The target was a type II toxin-antitoxin system RelE/ParE family toxin from an unclassified Azospirillum.

Target sequence: MKVRWADKALTEAYRIFAYILPDNPTAARAVYDAAFVTANTLVRFPYRYRDRGGGYRRVPVAHYDYCILYGVRQAVDGPYVSIESVRHAARRPQPR

Starting minibinder sequence: MTPNKIIDVILEVVSEYKKSKDGPPPKAAEKYVSKLEKKLGLDASEAPILQDLVFLVLEKIQNQ

Predicted structure:
């Protein structure tokens, strides 16, 4: 199963990096890298996180106050994980 | 171009900006991105995104 990043989600990841960078370059890189690591873990168990409506699911970015919104989409060559958004999670409860 | 390559370019441009007494951030951003686009062989679709991100970072640094 493949992971595909929507352009919006990539742009959001880049903007998170750019936002943190002047204040803390080490953290900026760590959060950015963690987002991609977290996204790649989804190929093994893509349905692990509950459907929150419309086929969208949420996975926390480990060790940081960010989350990834994703879904499982169908392509001609089979299903793939679609990364739809990367967001700061500070004002949203994380699922247990 | 890989997502890590974009981040590395942003870091390089910020480093060059801090060393140089170039003009205002938007003009400086264009200069550095254009230099690195040629060196790194960036796709034409990647250049506008990179320009926006570099401008955002340099503006924030200037305002600190």
């Amino acid at each position: 199963m493949k992971v595909r990043w929507a352009d919006k989600a990539l742009t959001e990841a880049y903007r998170i990096f750019a936002y943190i960078l002047p204040d803390n370059p080490t953290a900026a890189r760590a959060v950015y890298d963690a987002a991609f690591v977290t996204a790649n873990t989804l190929v093994r168990f893509p349905y692990r996180y509950r459907d929150r409506g419309g086929g969208y699911r949420r996975v926390p970015v480990a060790h940081y106050d960010y989350c990834i919104l994703y879904g499982v989409r169908q392509a001609v060559d089979g299903p793939y994980v679609s990364i739809e958004s990367v967001r700061h999670a500070a004002r949203r409860p994380q699922p247990r | 171009m890989t997502p890590n390559k974009i981040i590395d370019v942003i870091l390089e441009v910020v480093s060059e900006y801090k060393k140089s007494k170039d003009g205002p951030p938007p003009k400086a951003a264009e200069k550095y991105v254009s230099k690195l686009e040629k060196k790194l062989g960036l796709d034409a679709s990647e250049a506008p995104i990179l320009q926006d991100l570099v401008f955002l970072v340099l503006e924030k640094i200037q305002n600190q």

Every structure and outcome here was computed, and none was measured.

The first variant carried I7→E, in helix 1 of the binder, where the isoleucine lay against the target's F17 and Y32. It came out behind the starting design in the prediction, and no reliable bound arrangement emerged. A carboxylate was probably a poor partner for two aromatic rings, since it would have to shed water to sit there.

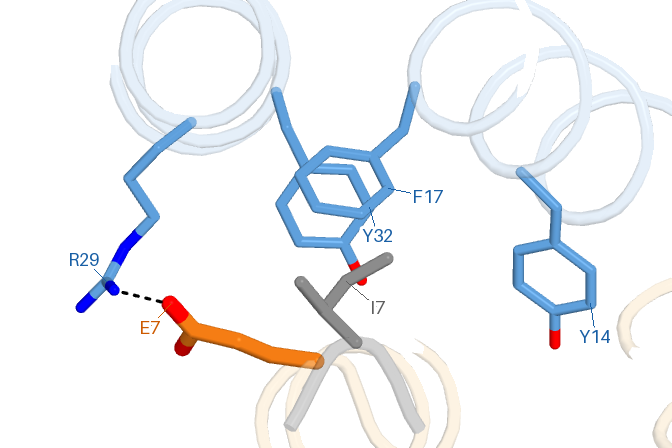
The binder's I7→E, old side chain in gray and new in orange, with target Y14, F17, R29 and Y32 in blue. Each close-up shows one of several predicted models, with close polar atoms joined by dashes; the text goes by what most predictions agree on, which may be fewer bonds.

Two helix 1 mutations, I10→L and V14→S, were then made together. The binder's I10 rested on target F17, while V14 only grazed target L21. This variant came out far ahead in the prediction and became the working design. The new leucine kept F17, and the serine settled against L21. Elsewhere, binder K18 gained a hydrogen bond to the backbone of target P22 and binder K60 leaned onto target Y19, while binder P3 lost its contacts with target Y32 and F36. The helix may have seated itself a little differently, but the gain could not be assigned to either mutation alone.

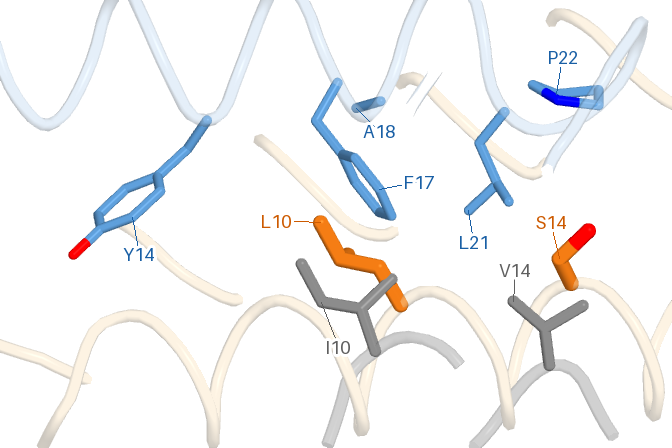
Binder mutations I10→L and V14→S, with target Y14, F17, A18, L21 and P22.

In binder helix 3, L53→Q replaced a leucine that sat against the target's Y14 and R15. The prediction put it far behind the working design, with no dependable placement of the binder. Leucine presumably covered the tyrosine ring and the aliphatic stem of the arginine in a way that a polar amide could not.

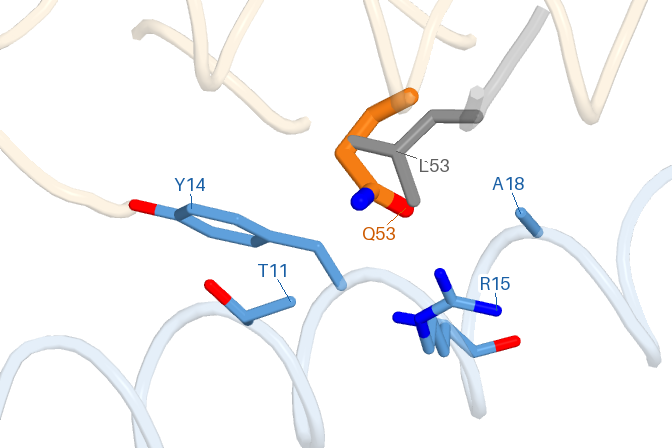
The binder's L53→Q beside target T11, Y14, R15 and A18.

I6→K changed a helix 1 residue that also touched target Y14. This variant came out behind in the prediction. The lysine still reached Y14, so the contacts alone did not explain the loss, though a charge at the edge of a nonpolar patch may have been costly.

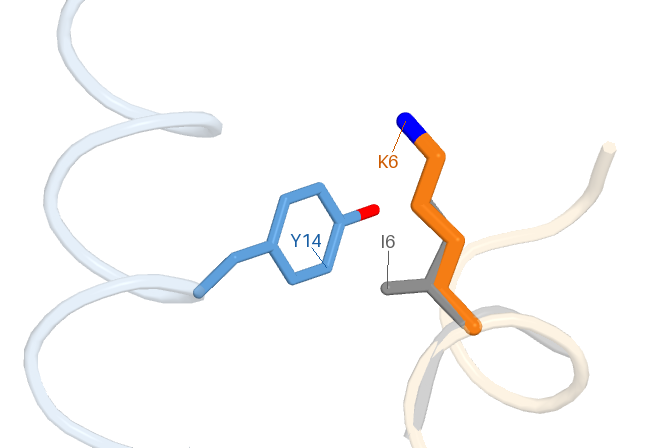
The binder's I6→K next to target Y14.

Next came K60→R in helix 3. The lysine lay along the target's Y19 and P22, hydrogen-bonded to the Y19 backbone and formed a salt bridge with target D23. Arginine finished level in the prediction, and lysine was retained. All of those interactions survived, suggesting that either long, positive side chain could serve.

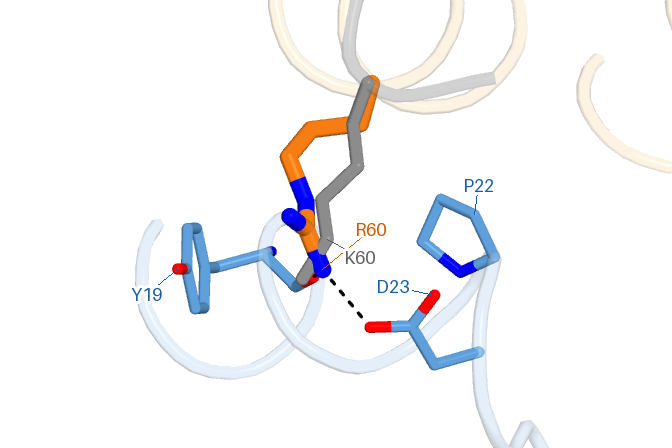
Binder mutation K60→R, with target Y19, P22 and D23.

K18→F removed the helix 1 lysine that hydrogen-bonded to the backbone of target P22. In the prediction it fell behind the working design. The phenylalanine found no lasting contact with the target, so a polar interaction had apparently been given up for nothing in return.

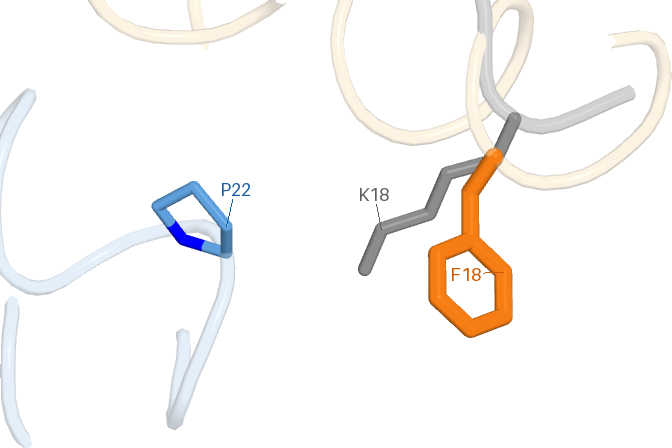
The binder's K18→F near target P22.

Another variant combined K18→Q with L53→F, altering both the binder's link to the target P22 backbone and its leucine against target Y14 and R15. The pair came out behind in the prediction. Q18 only brushed P22. F53 kept both of the leucine's partners and added target T11, but a salt bridge between binder D52 and target R15 disappeared. The missing hydrogen bond, the bulkier ring or both could have been responsible.

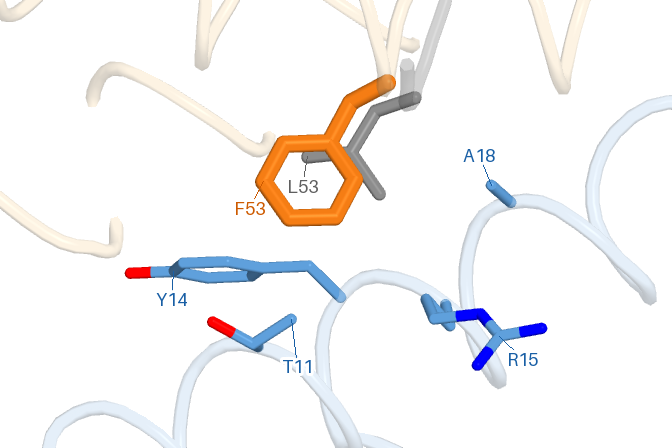
The binder's L53→F among target T11, Y14, R15 and A18.

P3→F was made near the start of helix 1, where the working design's proline touched target Y14. The prediction placed this variant behind, even though the phenylalanine spread across the target's L10, Y14, Y32 and F36. The wider footprint offered no explanation. Possibly proline's rigid backbone, well suited to the first turn of a helix, mattered more than added surface.

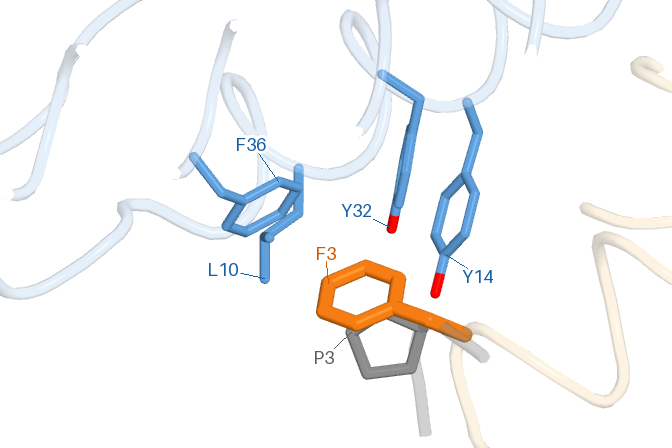
Binder mutation P3→F, with target L10, Y14, Y32 and F36.

L10→V shortened the binder leucine resting on target F17. It came out behind in the prediction, so leucine stayed. Valine still touched F17, and binder P3 regained its backbone hydrogen bond to target Y32, but binder D52 lost its salt bridge to target R15 and binder K60 no longer lay against target Y19. This partly reversed the shifts seen when leucine arrived, hinting that a β-branched residue here, valine or the original isoleucine, seated the helix less well.

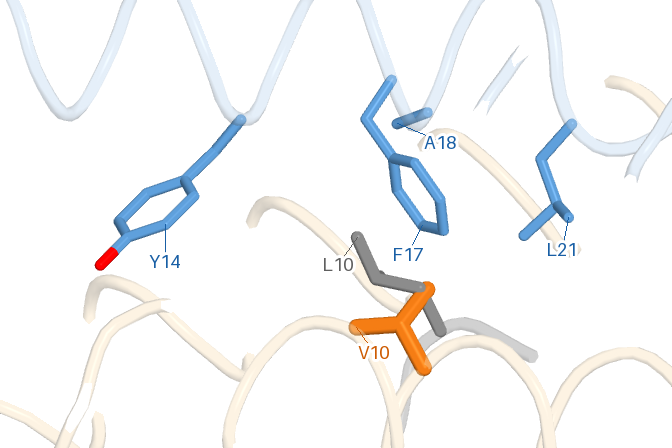
The binder's L10→V beside target Y14, F17, A18 and L21.

L11→I and K18→H were paired in helix 1, where L11 contacted the target's F17 and L21 and K18 bonded to the target P22 backbone. The result was about even with the working design in the prediction, and neither mutation was kept. I11 held only F17, and H18 rested against P22 without the hydrogen bond. Each change may have been harmless, or their effects may have cancelled.

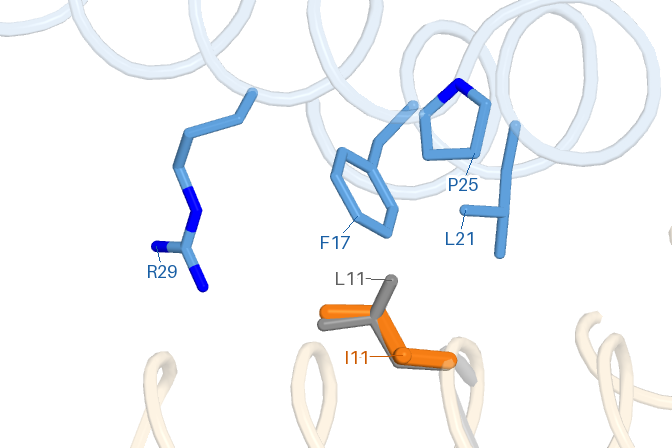
Binder mutation L11→I, with target F17, L21, P25 and R29.

L53→A cut the helix 3 leucine on target Y14 and R15 back to a methyl group. This variant landed far behind in the prediction, and the binder could not be placed with confidence. Taken with the glutamine result, it suggested that the site needed nonpolar bulk, and that neither size nor nonpolar character sufficed alone.

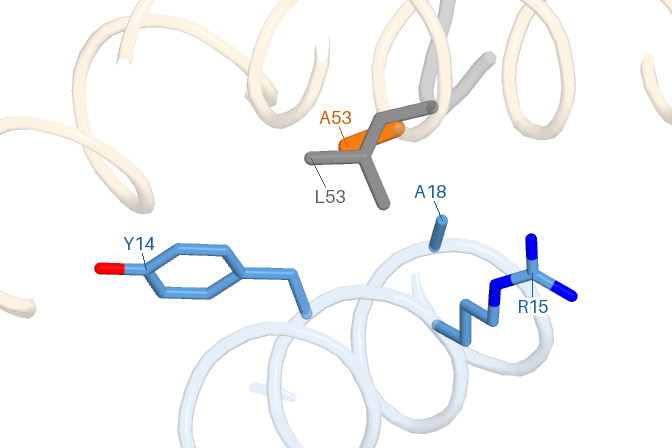
The binder's L53→A facing target Y14, R15 and A18.

L11→V, made on its own, trimmed the binder leucine that lay against target F17 and L21. Valine came out ahead in the prediction and was carried into the working design. In this model it touched only F17, so no new contact accounted for the gain. A compact side chain may simply have fitted more easily beside the ring.

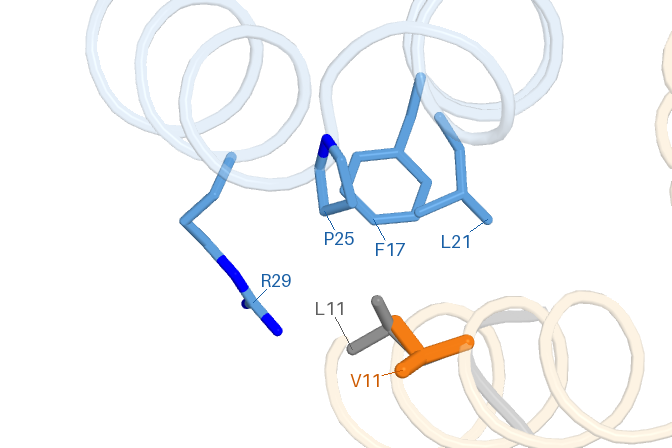
Binder mutation L11→V, with target F17, L21, P25 and R29.

I7→Q altered the helix 1 isoleucine, which by then contacted the target's F17, R29 and Y32. The variant ended up behind in the prediction. Glutamine stayed against both rings and hydrogen-bonded to R29, but binder V11 lost F17, and binder P3 moved from target Y14 to Y32. As with glutamate, a polar group seemed a poor substitute for hydrocarbon here, even with a hydrogen bond to offer.

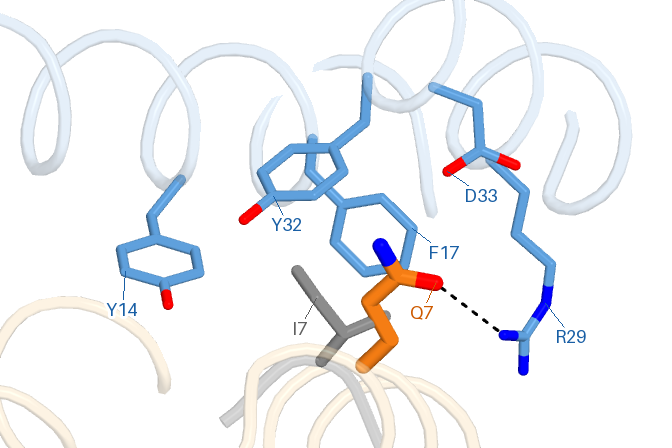
The binder's I7→Q among target Y14, F17, R29, Y32 and D33.

L42→F enlarged a binder loop residue that had no persistent contact with the target. The prediction was essentially unchanged, and the mutation was not adopted. Phenylalanine stayed off the interface too, which probably explained the indifference, although binder Q64 picked up a hydrogen bond to the target P22 backbone.

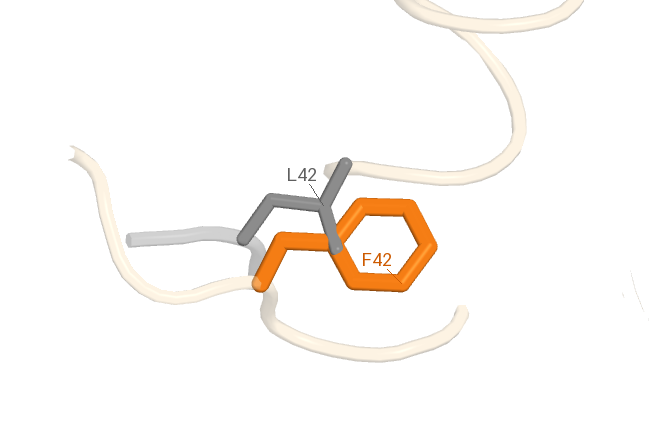
The binder's L42→F, with no target residue close enough to be drawn.

At the binder's C-terminus, Q64→L replaced a glutamine that hydrogen-bonded to target D23. The two designs came out roughly level in the prediction, and glutamine remained. Leucine gave up the bond and lay against target P22 instead, apparently a fair exchange at the rim of the interface.

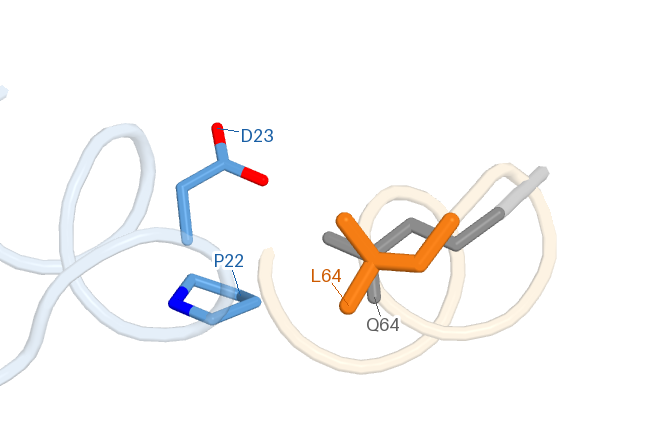
Binder mutation Q64→L near target P22 and D23.

I6→M put an unbranched side chain in place of the helix 1 isoleucine on target Y14. This variant came out ahead in the prediction and became the working design. Methionine kept Y14, while binder P3 gained contact with target L10 and a backbone hydrogen bond to target Y32. Binder Q64 bonded to the backbone of target P22, although binder K18 no longer nestled against that proline. Flexibility may have let the helix settle, provided the side chain stayed nonpolar, since the similarly flexible lysine had fallen behind.

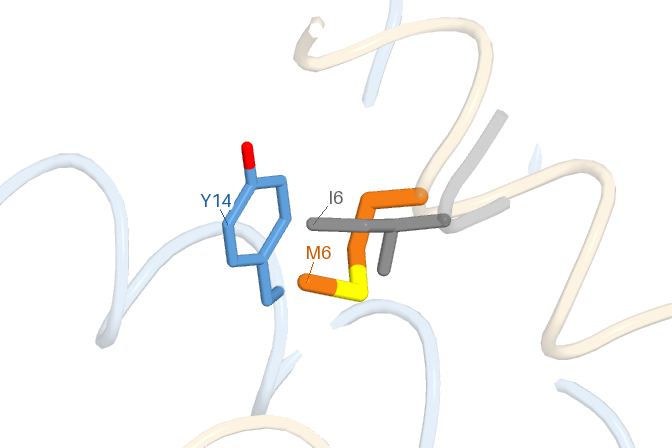
The binder's I6→M next to target Y14.

N4→D in helix 1 was combined with I49→V in helix 3. The original residues only skimmed the target's Y32 and T11, respectively. The prediction showed little difference, so the working design stood. Both replacements remained just as marginal, while binder I7 gained contact with target Y14 and binder P3 lost its hydrogen bond to Y32. These positions were probably too peripheral for such modest changes to matter.

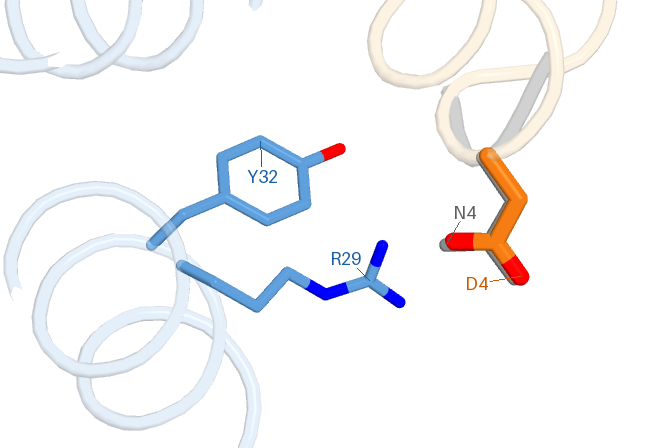
Binder mutation N4→D, with target R29 and Y32.

The best design overall carried I6→M, I10→L, L11→V and V14→S. It came out far ahead of the starting design in the prediction, with a confidently modelled interface.

Final sequence: MTPNKMIDVLVEVSSEYKKSKDGPPPKAAEKYVSKLEKKLGLDASEAPILQDLVFLVLEKIQNQ

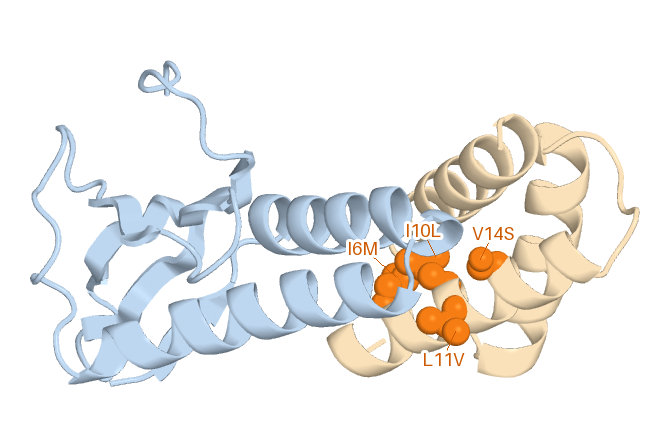
The whole final complex, with the target in pale blue, the binder in pale orange and the side chains that differ from the start as orange spheres.

For this target, the predictions favored a binder that covered the toxin's Y14, F17, L21 and Y32 with well-fitted, mostly nonpolar side chains. In binder helix 1, that meant proline at 3, methionine at 6 against target Y14, and isoleucine at 7, leucine at 10 and valine at 11 around target F17. Serine at 14 sat against target L21, though it was never tested alone. In helix 3, leucine at 53 was strongly preferred over glutamine or alanine against target Y14 and R15, and the unvaried binder residues L56, V57 and I61 extended that surface toward target P22.

At the polar edge, the predictions accepted lysine or arginine at binder position 60, opposite target D23, and preferred a hydrogen-bonding lysine to phenylalanine at 18. Binder positions 4, 42, 49 and 64 tolerated the changes tried. What the predictions disfavored in the binder was charge or polarity at 6, 7 and 53, shrinking the leucines at 10 and 53, and phenylalanine at 3, even though it touched more of the target.